Side-chain replacements in a nanobody designed against a Bacillales DUF4183 domain-containing protein

Target sequence: MALKIMKLAVFATTNVTANPVVSTFFYENAAQVVGAGTITIPVESFWTDTGANASTLPALTTNNSFFNVFINGIQQMGNLLAYTPGDTGTGQLVVTVPEGSTVEAGVPIVLSVTNYTPAAATDILT

Starting nanobody (VHH) sequence: EVQLVESGGGVVQPGGSLRLSCVASRIIVRFSIMAWYRQTPGNQRDWLATISIFGRPYYADSVKGRFTVSRDNAKNTVYLQMNSLRPEDTALYYCRDSRFDYWGQGTLVTVSS

Predicted starting complex, target first:
């Protein structure tokens, strides 16, 4: 009696979705800040991209998120930024203004937060 | 070239009022961040007031409640209404486009009896 193992032909199709969620927050700097100093923006001081007052800064999805901050359209280095997620009373962005720099009043500060929830669905055909 | 031309400065008594104008050319004030500064001899320019792209006003604490910034988009002009003037408000007043860093030549305000 010979043992035979039948080799199955296996085909797999995988559909992958990245599922990004982008939350954009807008603030106008209220007064000139001459470095060294900080700009602290509580969540309720931001507008959302629909023009409503913001109430929540989203949590950052572990290993599947990033945020960017732009001042007057110029992206800021991450070492100048401290992002604290949360609702009113907790959520805030702190921007460090280093010695020798100035952030003028009325200048827009834009915070963009991107979270991904990747998903994969695999169909196996035999 | 971009030009910002301030006007409306002059001599006024303490407690009086002046309205400064800043007429812009080759920029559109509606799409910029327009600001007023002042300078006394030997000192740096001090920020006073800003009107944002969205038309929202911002003020330094030293002038809040006394000064009002506004704009007229049809005339491409920014205004600074100065009320309850004090001798310490004596300075050269500048209009600035803070988005692109253009400055006017300044208009002199003197507050004295």
């Amino acid at each position: 009696m010979a043992l035979k193992i039948m080799k199955l032909a296996v085909f797999a199709t995988t559909n992958v979705t990245a599922n990004p969620v982008v939350s954009t927050f807008f603030y106008e700097n209220a007064a000139q800040v001459v470095g060294a100093g900080t700009i602290t923006i509580p969540v309720e001081s931001f507008w959302t991209d629909t023009g409503a007052n913001a109430s929540t800064l989203p949590a950052l999805t572990t290993n599947n998120s990033f945020f960017n901050v732009f001042i007057n359209g110029i992206q800021q280095m991450g070492n100048l930024l401290a992002y604290t997620p949360g609702d009113t009373g907790t959520g805030q962005l702190v921007v460090t203004v280093p010695e020798g720099s100035t952030v003028e009043a009325g200048v827009p500060i834009v915070l963009s937060v991107t979270n991904y929830t990747p998903a994969a669905a695999t169909d196996i055909l035999t | 070239e971009v030009q910002l031309v301030e006007s409306g400065g002059g001599v006024v008594q303490p407690g009086g009022s002046l309205r400064l104008s800043c007429v812009a050319s080759r920029i559109i004030v509606r799409f910029s961040i327009m600001a007023w500064y002042r300078q006394t001899p030997g000192n740096q320019r001090d920020w006073l007031a800003t009107i944002s792209i969205f038309g929202r006003p911002y003020y330094a604490d030293s002038v809040k409640g006394r000064f009002t910034v506004s704009r007229d988009n049809a005339k491409n002009t920014v205004y600074l209404q100065m009320n309850s003037l004090r001798p310490e408000d004596t300075a050269l007043y500048y209009c600035r486009d803070s988005r692109f860093d253009y400055w006017g030549q300044g208009t002199l305000v003197t507050v004295s009896s």

Residues are numbered sequentially along each chain, without an antibody numbering scheme. All structures and binding effects here were computed rather than measured, so they may be mistaken.

The site on the target comprised Glu28 to Gln32, Glu104 to Pro108, and the loop residues Trp47 and Asn72. In the starting model, the binder's CDR2 gathered around target Glu28, while binder Tyr37 hydrogen-bonded to target Glu104 and binder Arg96 formed a salt bridge with it. The binder's own Trp47, a framework residue, lay against target Ala31 and Ala105. Each mutant was built on the running best and compared with it.

Y58P replaced a CDR2 tyrosine that hydrogen-bonded to target Glu28 and rested against Glu28, Ala30 and Gly106. The predicted effect was negative, and the mutant could not be placed reliably on the target. Proline has neither the ring's reach nor its hydroxyl, and it may also have distorted the binder's backbone.

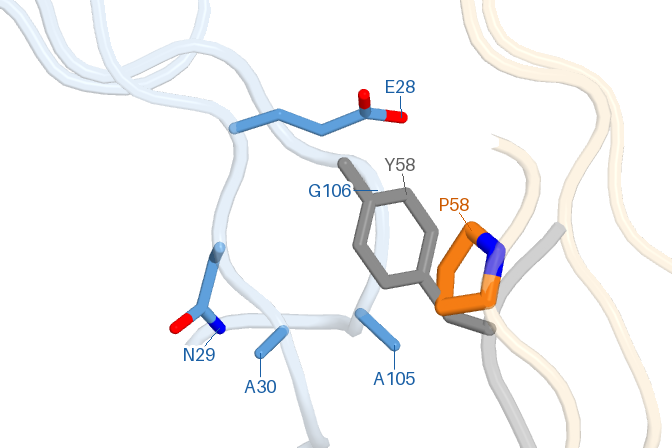
Y58P near target Glu28, Ala30 and Gly106, with the old side chain in gray, the new one in orange and target residues in blue. The close-ups each come from a single predicted structure, whose polar contacts are dashed; the text counts only contacts that most of the models share.

I33A shortened a CDR1 side chain that lay against target Gly106 and Val107. This had a negative predicted effect. No dependable binding arrangement emerged, perhaps because a methyl group was too small to cover that nonpolar stretch of strand.

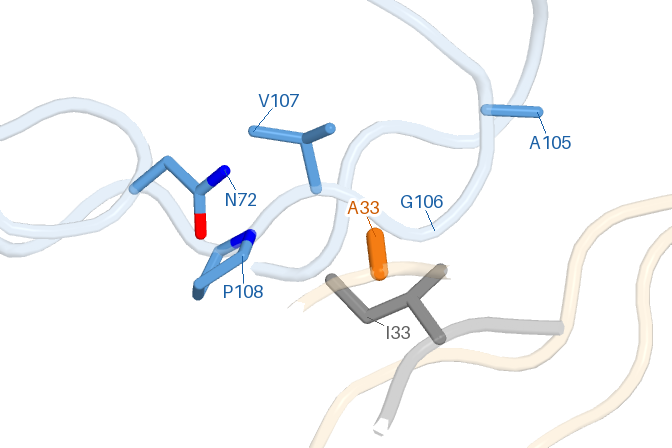
I33A beside target Gly106, Val107 and Pro108.

P57L changed a CDR2 proline that had no consistent contact with the target. The predicted effect was positive, and the mutant became the running best. Leu57 stayed clear of the target too, although binder Arg96 now packed against target Glu104. The contacts offered little explanation; removing proline may have let the backbone between binder Arg56 and Tyr58 settle more comfortably.

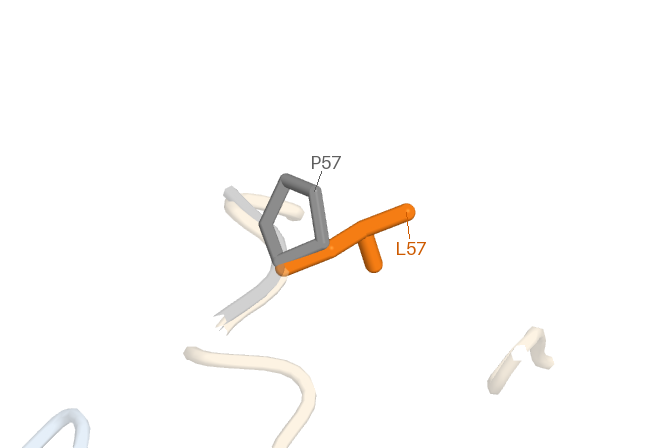
P57L, with no target residue near enough to be drawn.

In CDR3, S98I replaced a serine that only grazed target Asn72 and Glu104. The predicted effect was strongly positive, so Ile98 joined Leu57 in the running best. The isoleucine packed against target Glu104, while binder Arg96 gave up its packing there and binder Thr50 gained a hydrogen bond to the backbone of target Ala105. Glutamate has a nonpolar stem beneath its charged tip, and the larger hydrophobic side chain probably covered it better than serine had.

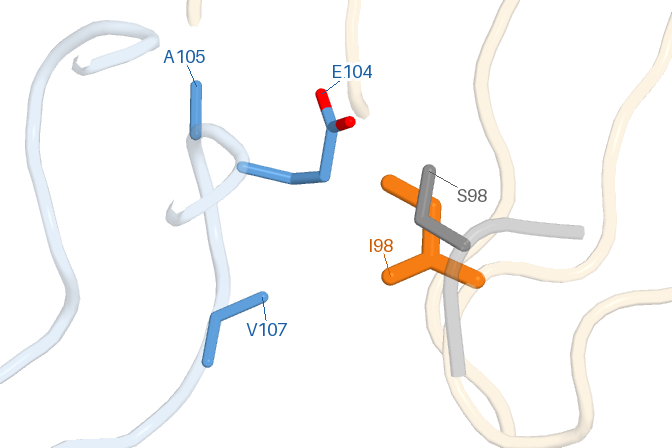
S98I with target Glu104, Ala105 and Val107.

Y58K put lysine in place of the tyrosine that hydrogen-bonded to target Glu28 and covered Ala30 and Gly106. A large negative effect was predicted. The model found no convincing placement for this mutant. Lysine could in principle pair with the glutamate, but a flexible charged chain was probably a poor substitute for a flat ring lying over small residues.

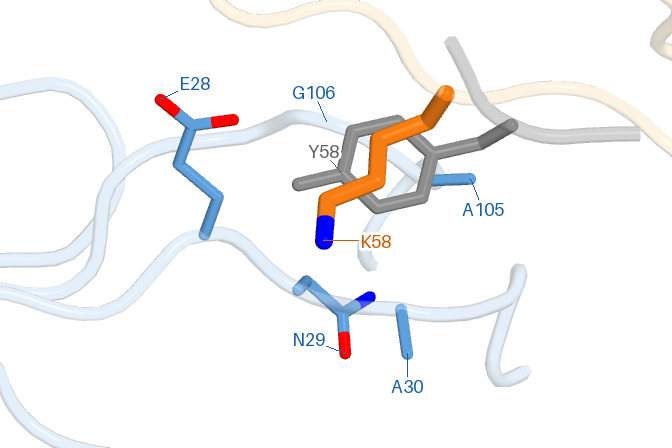
Y58K near target Glu28, Ala30 and Gly106.

I33V and Y58M were made together, changing the binder's isoleucine against target Val107 and its tyrosine against Glu28, Ala30 and Gly106. Their joint predicted effect was strongly negative. Val33 touched target Gly106 instead of Val107, Met58 spread over Asn29, Ala30, Ala105 and Gly106, and binder Arg56 made a salt bridge with target Glu28 that the running best lacked. These contacts apparently did not make up for losing the tyrosine's hydrogen bond and the packing on Val107, though the two replacements could not be judged separately.

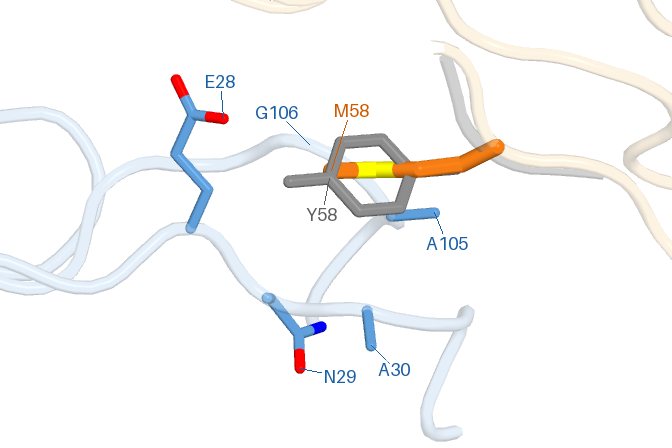
Y58M, from the mutant also carrying I33V, among target Glu28, Asn29, Ala30, Ala105 and Gly106.

R99N exchanged a CDR3 arginine that just brushed target Asn72. The predicted effect was neutral, and the running best was kept. Asn99 made the same glancing contact, while binder Thr50 lost its hydrogen bond to the backbone of target Ala105. Position 99 seemed too peripheral for its length or charge to matter much.

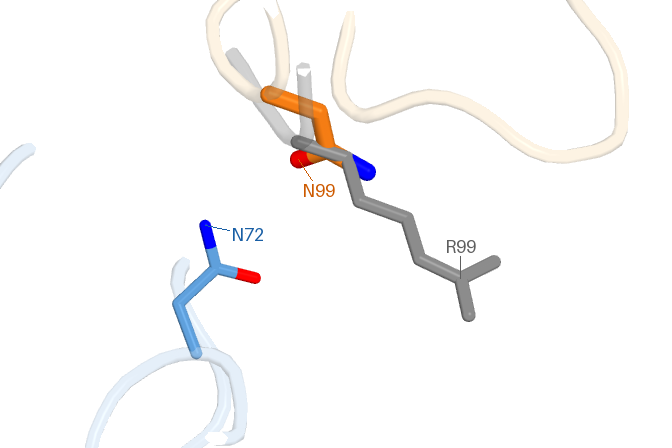
R99N next to target Asn72.

I33P introduced proline where the CDR1 isoleucine leaned on target Val107. The prediction was of a large negative effect. Pro33 only skimmed target Asn72, Gly106 and Pro108, and binder Trp47 lost its packing against target Gln32. The short ring apparently could not reach Val107, and its constrained backbone may have shifted the binder's seating.

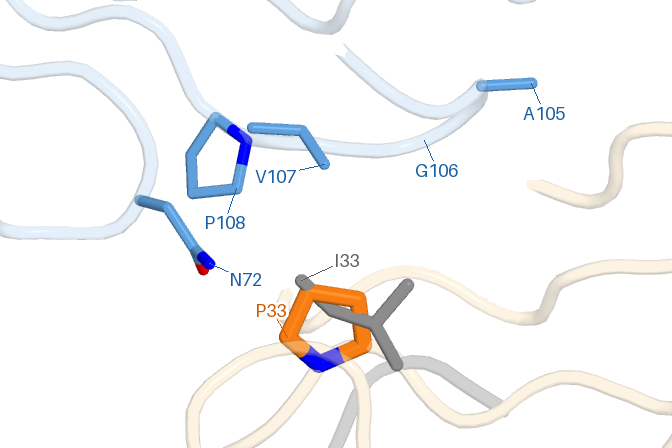
I33P with target Asn72, Gly106, Val107 and Pro108.

I33A was tried again, now alongside Leu57 and Ile98, removing most of the side chain that touched target Val107. Here the predicted effect was strongly negative. The mutant could be placed on the target this time, but Ala33 made only faint contact with Gly106. The gains elsewhere evidently had not removed the need for bulk at this position.

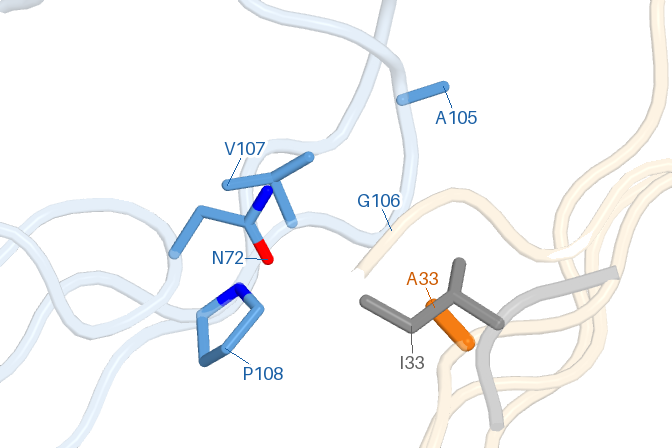
I33A in the Leu57 and Ile98 background, facing target Gly106 and Val107.

F54H replaced a CDR2 phenylalanine that, in the running best, was only loosely in touch with target Glu28. The predicted effect was negligible, and the replacement was not carried forward. His54 did hydrogen-bond to Glu28. That carboxylate already had binder Ser52 and Tyr58 as partners, and a further bond may have done little more than displace water.

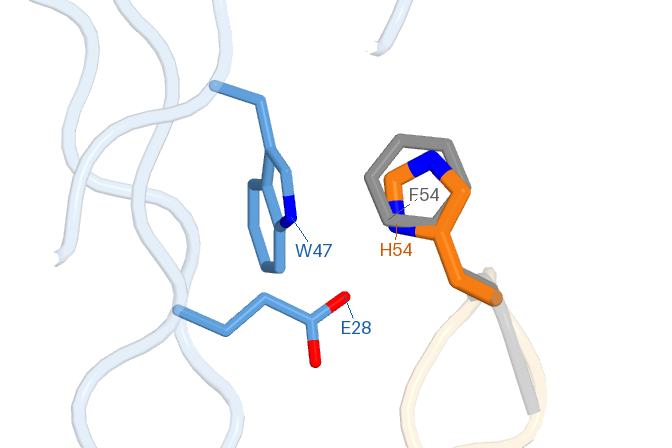
F54H near target Glu28 and Trp47.

I33L swapped the isoleucine against target Val107 for its isomer. The effect was predicted to be negative, though less so than with alanine or proline in the same background. Leu33 packed against both Gly106 and Val107, so lost contact did not account for the result. Shape may have mattered as well as bulk, since isoleucine branches closer to the backbone and tends to suit a strand better.

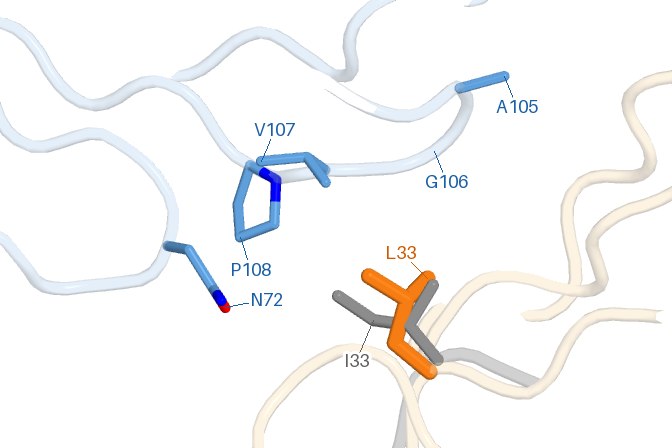
I33L against target Gly106 and Val107.

S32N and S52G changed a CDR1 serine with no lasting target contact and a CDR2 serine that hydrogen-bonded to target Glu28. For the pair, the predicted effect was strongly negative. Asn32 remained out of contact, Gly52 hardly reached Glu28, and binder Ile33 no longer packed against target Val107. The missing hydroxyl was a plausible cause, but Asn32 could also have disturbed its neighbor Ile33.

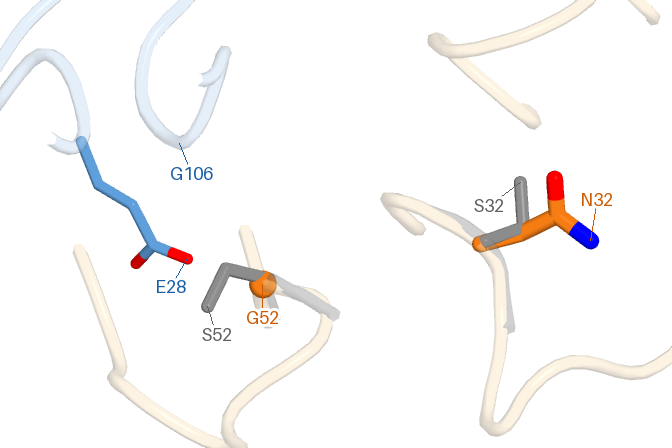
S52G and S32N, shown with target Glu28 and Gly106.

T50I and S52R altered two small CDR2 residues. Thr50 had rested on target Ala105 and hydrogen-bonded to its backbone, and Ser52 had bonded to target Glu28. A strongly negative effect was predicted, and the mutant had no trustworthy position on the target. Both hydroxyls were gone and both side chains had grown, so crowding, lost hydrogen bonds or both may have been responsible.

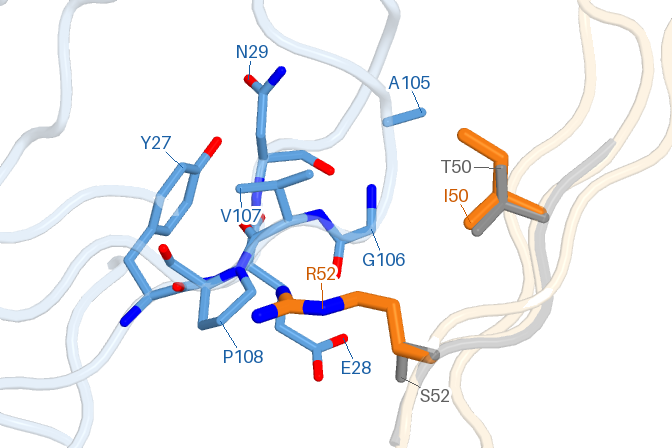
S52R and T50I laid onto the running best's pose, near target Glu28, Ala105 and Gly106.

T50L and R56L put leucines in place of that same threonine at target Ala105 and of a CDR2 arginine lying against the target's Trp47. Together they had a large negative predicted effect. The way the two proteins met became uncertain. Leu50 may have been too bulky, and Leu56 lacked the charge to pair with target Glu28, but neither was tested alone.

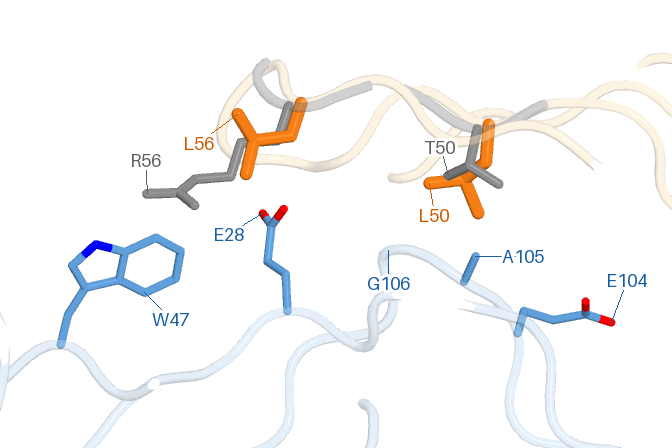
T50L and R56L with target Glu28, Trp47 and Ala105.

I98R placed arginine at the CDR3 position that packed against target Glu104. Its predicted effect was strongly negative, and no reliable complex was modelled. Although the charges were complementary, Glu104 already had binder Arg96 as a partner. Another arginine may have crowded or repelled it while giving up the isoleucine's compact hydrophobic cover.

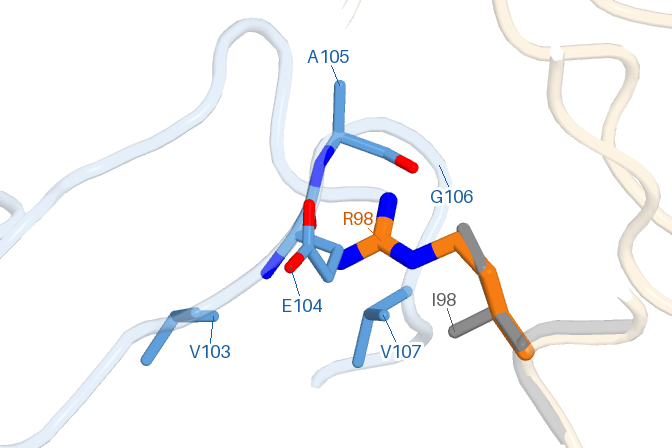
I98R laid onto the running best's pose, beside target Glu104, Ala105 and Val107.

F54R was combined with R99N, replacing binder residues that lightly touched target Glu28 and Asn72, respectively. The predicted effect was positive, and both entered the running best. Arg54 lay against the target's Trp47 and binder Arg56 regained its salt bridge with target Glu28. Asn99 still only brushed Asn72, and binder Thr50 lost its hydrogen bond to the Ala105 backbone. Because R99N alone had been neutral, the gain probably came from Arg54. Arginine can interact favorably with a tryptophan ring, and in doing so here it may have freed Arg56 to turn toward the glutamate.

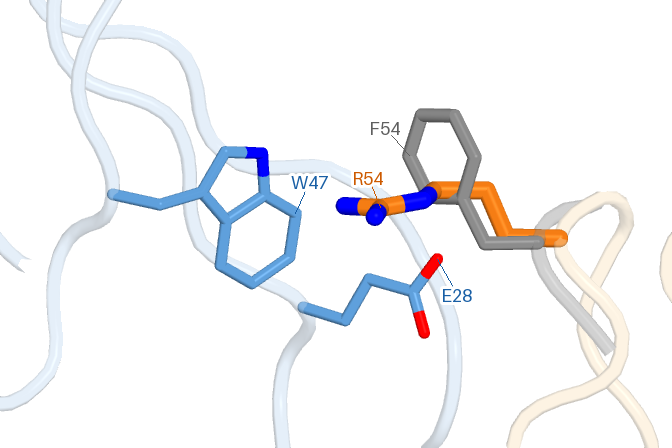
F54R, from the mutant also carrying R99N, near target Trp47 and Glu28.

The best design overall carried F54R, P57L, S98I and R99N. It was predicted to bind far better than the starting nanobody, with moderate confidence in the modelled interface.

Final sequence: EVQLVESGGGVVQPGGSLRLSCVASRIIVRFSIMAWYRQTPGNQRDWLATISIRGRLYYADSVKGRFTVSRDNAKNTVYLQMNSLRPEDTALYYCRDINFDYWGQGTLVTVSS

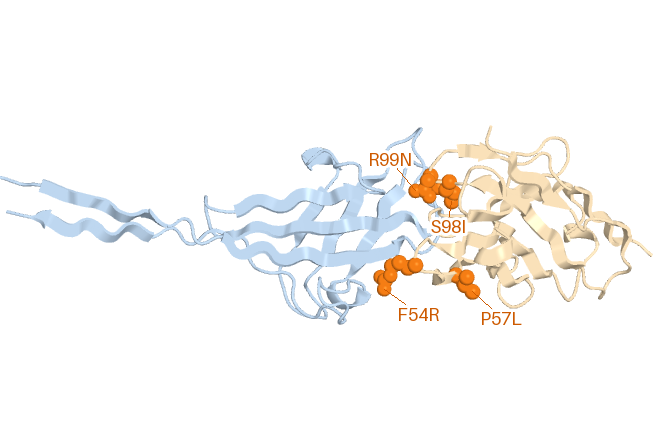
The whole final complex, with the target in pale blue, the binder in pale orange and the side chains that differ from the start as orange spheres.

The predictions favored a binder that engaged both target glutamates and covered the small nonpolar residues between them. Target Glu28 took hydrogen bonds from binder Ser52 and Tyr58 and a salt bridge from Arg56, with the tyrosine ring also lying over target Ala30 and Gly106. Target Glu104 took polar contacts from binder Tyr37 and Arg96, and favored hydrophobic isoleucine alongside it at position 98. Isoleucine at binder position 33 suited target Gly106 and Val107 better than any alternative tried. Binder Trp47 and Thr50 covered target Ala105, although Trp47, like Tyr37 and Arg96, was never varied. Around the edge, the predictions favored leucine over proline at binder position 57 and probably arginine at 54 against the target's Trp47, while 99 accepted arginine or asparagine.

The predictions argued against shrinking or reshaping binder Ile33, replacing Tyr58, and adding lysine at 58 or arginine at 98 merely because a glutamate was close. They also favored keeping small hydroxyl-bearing side chains at 50 and 52 and arginine at 56, though that evidence came only from double mutants.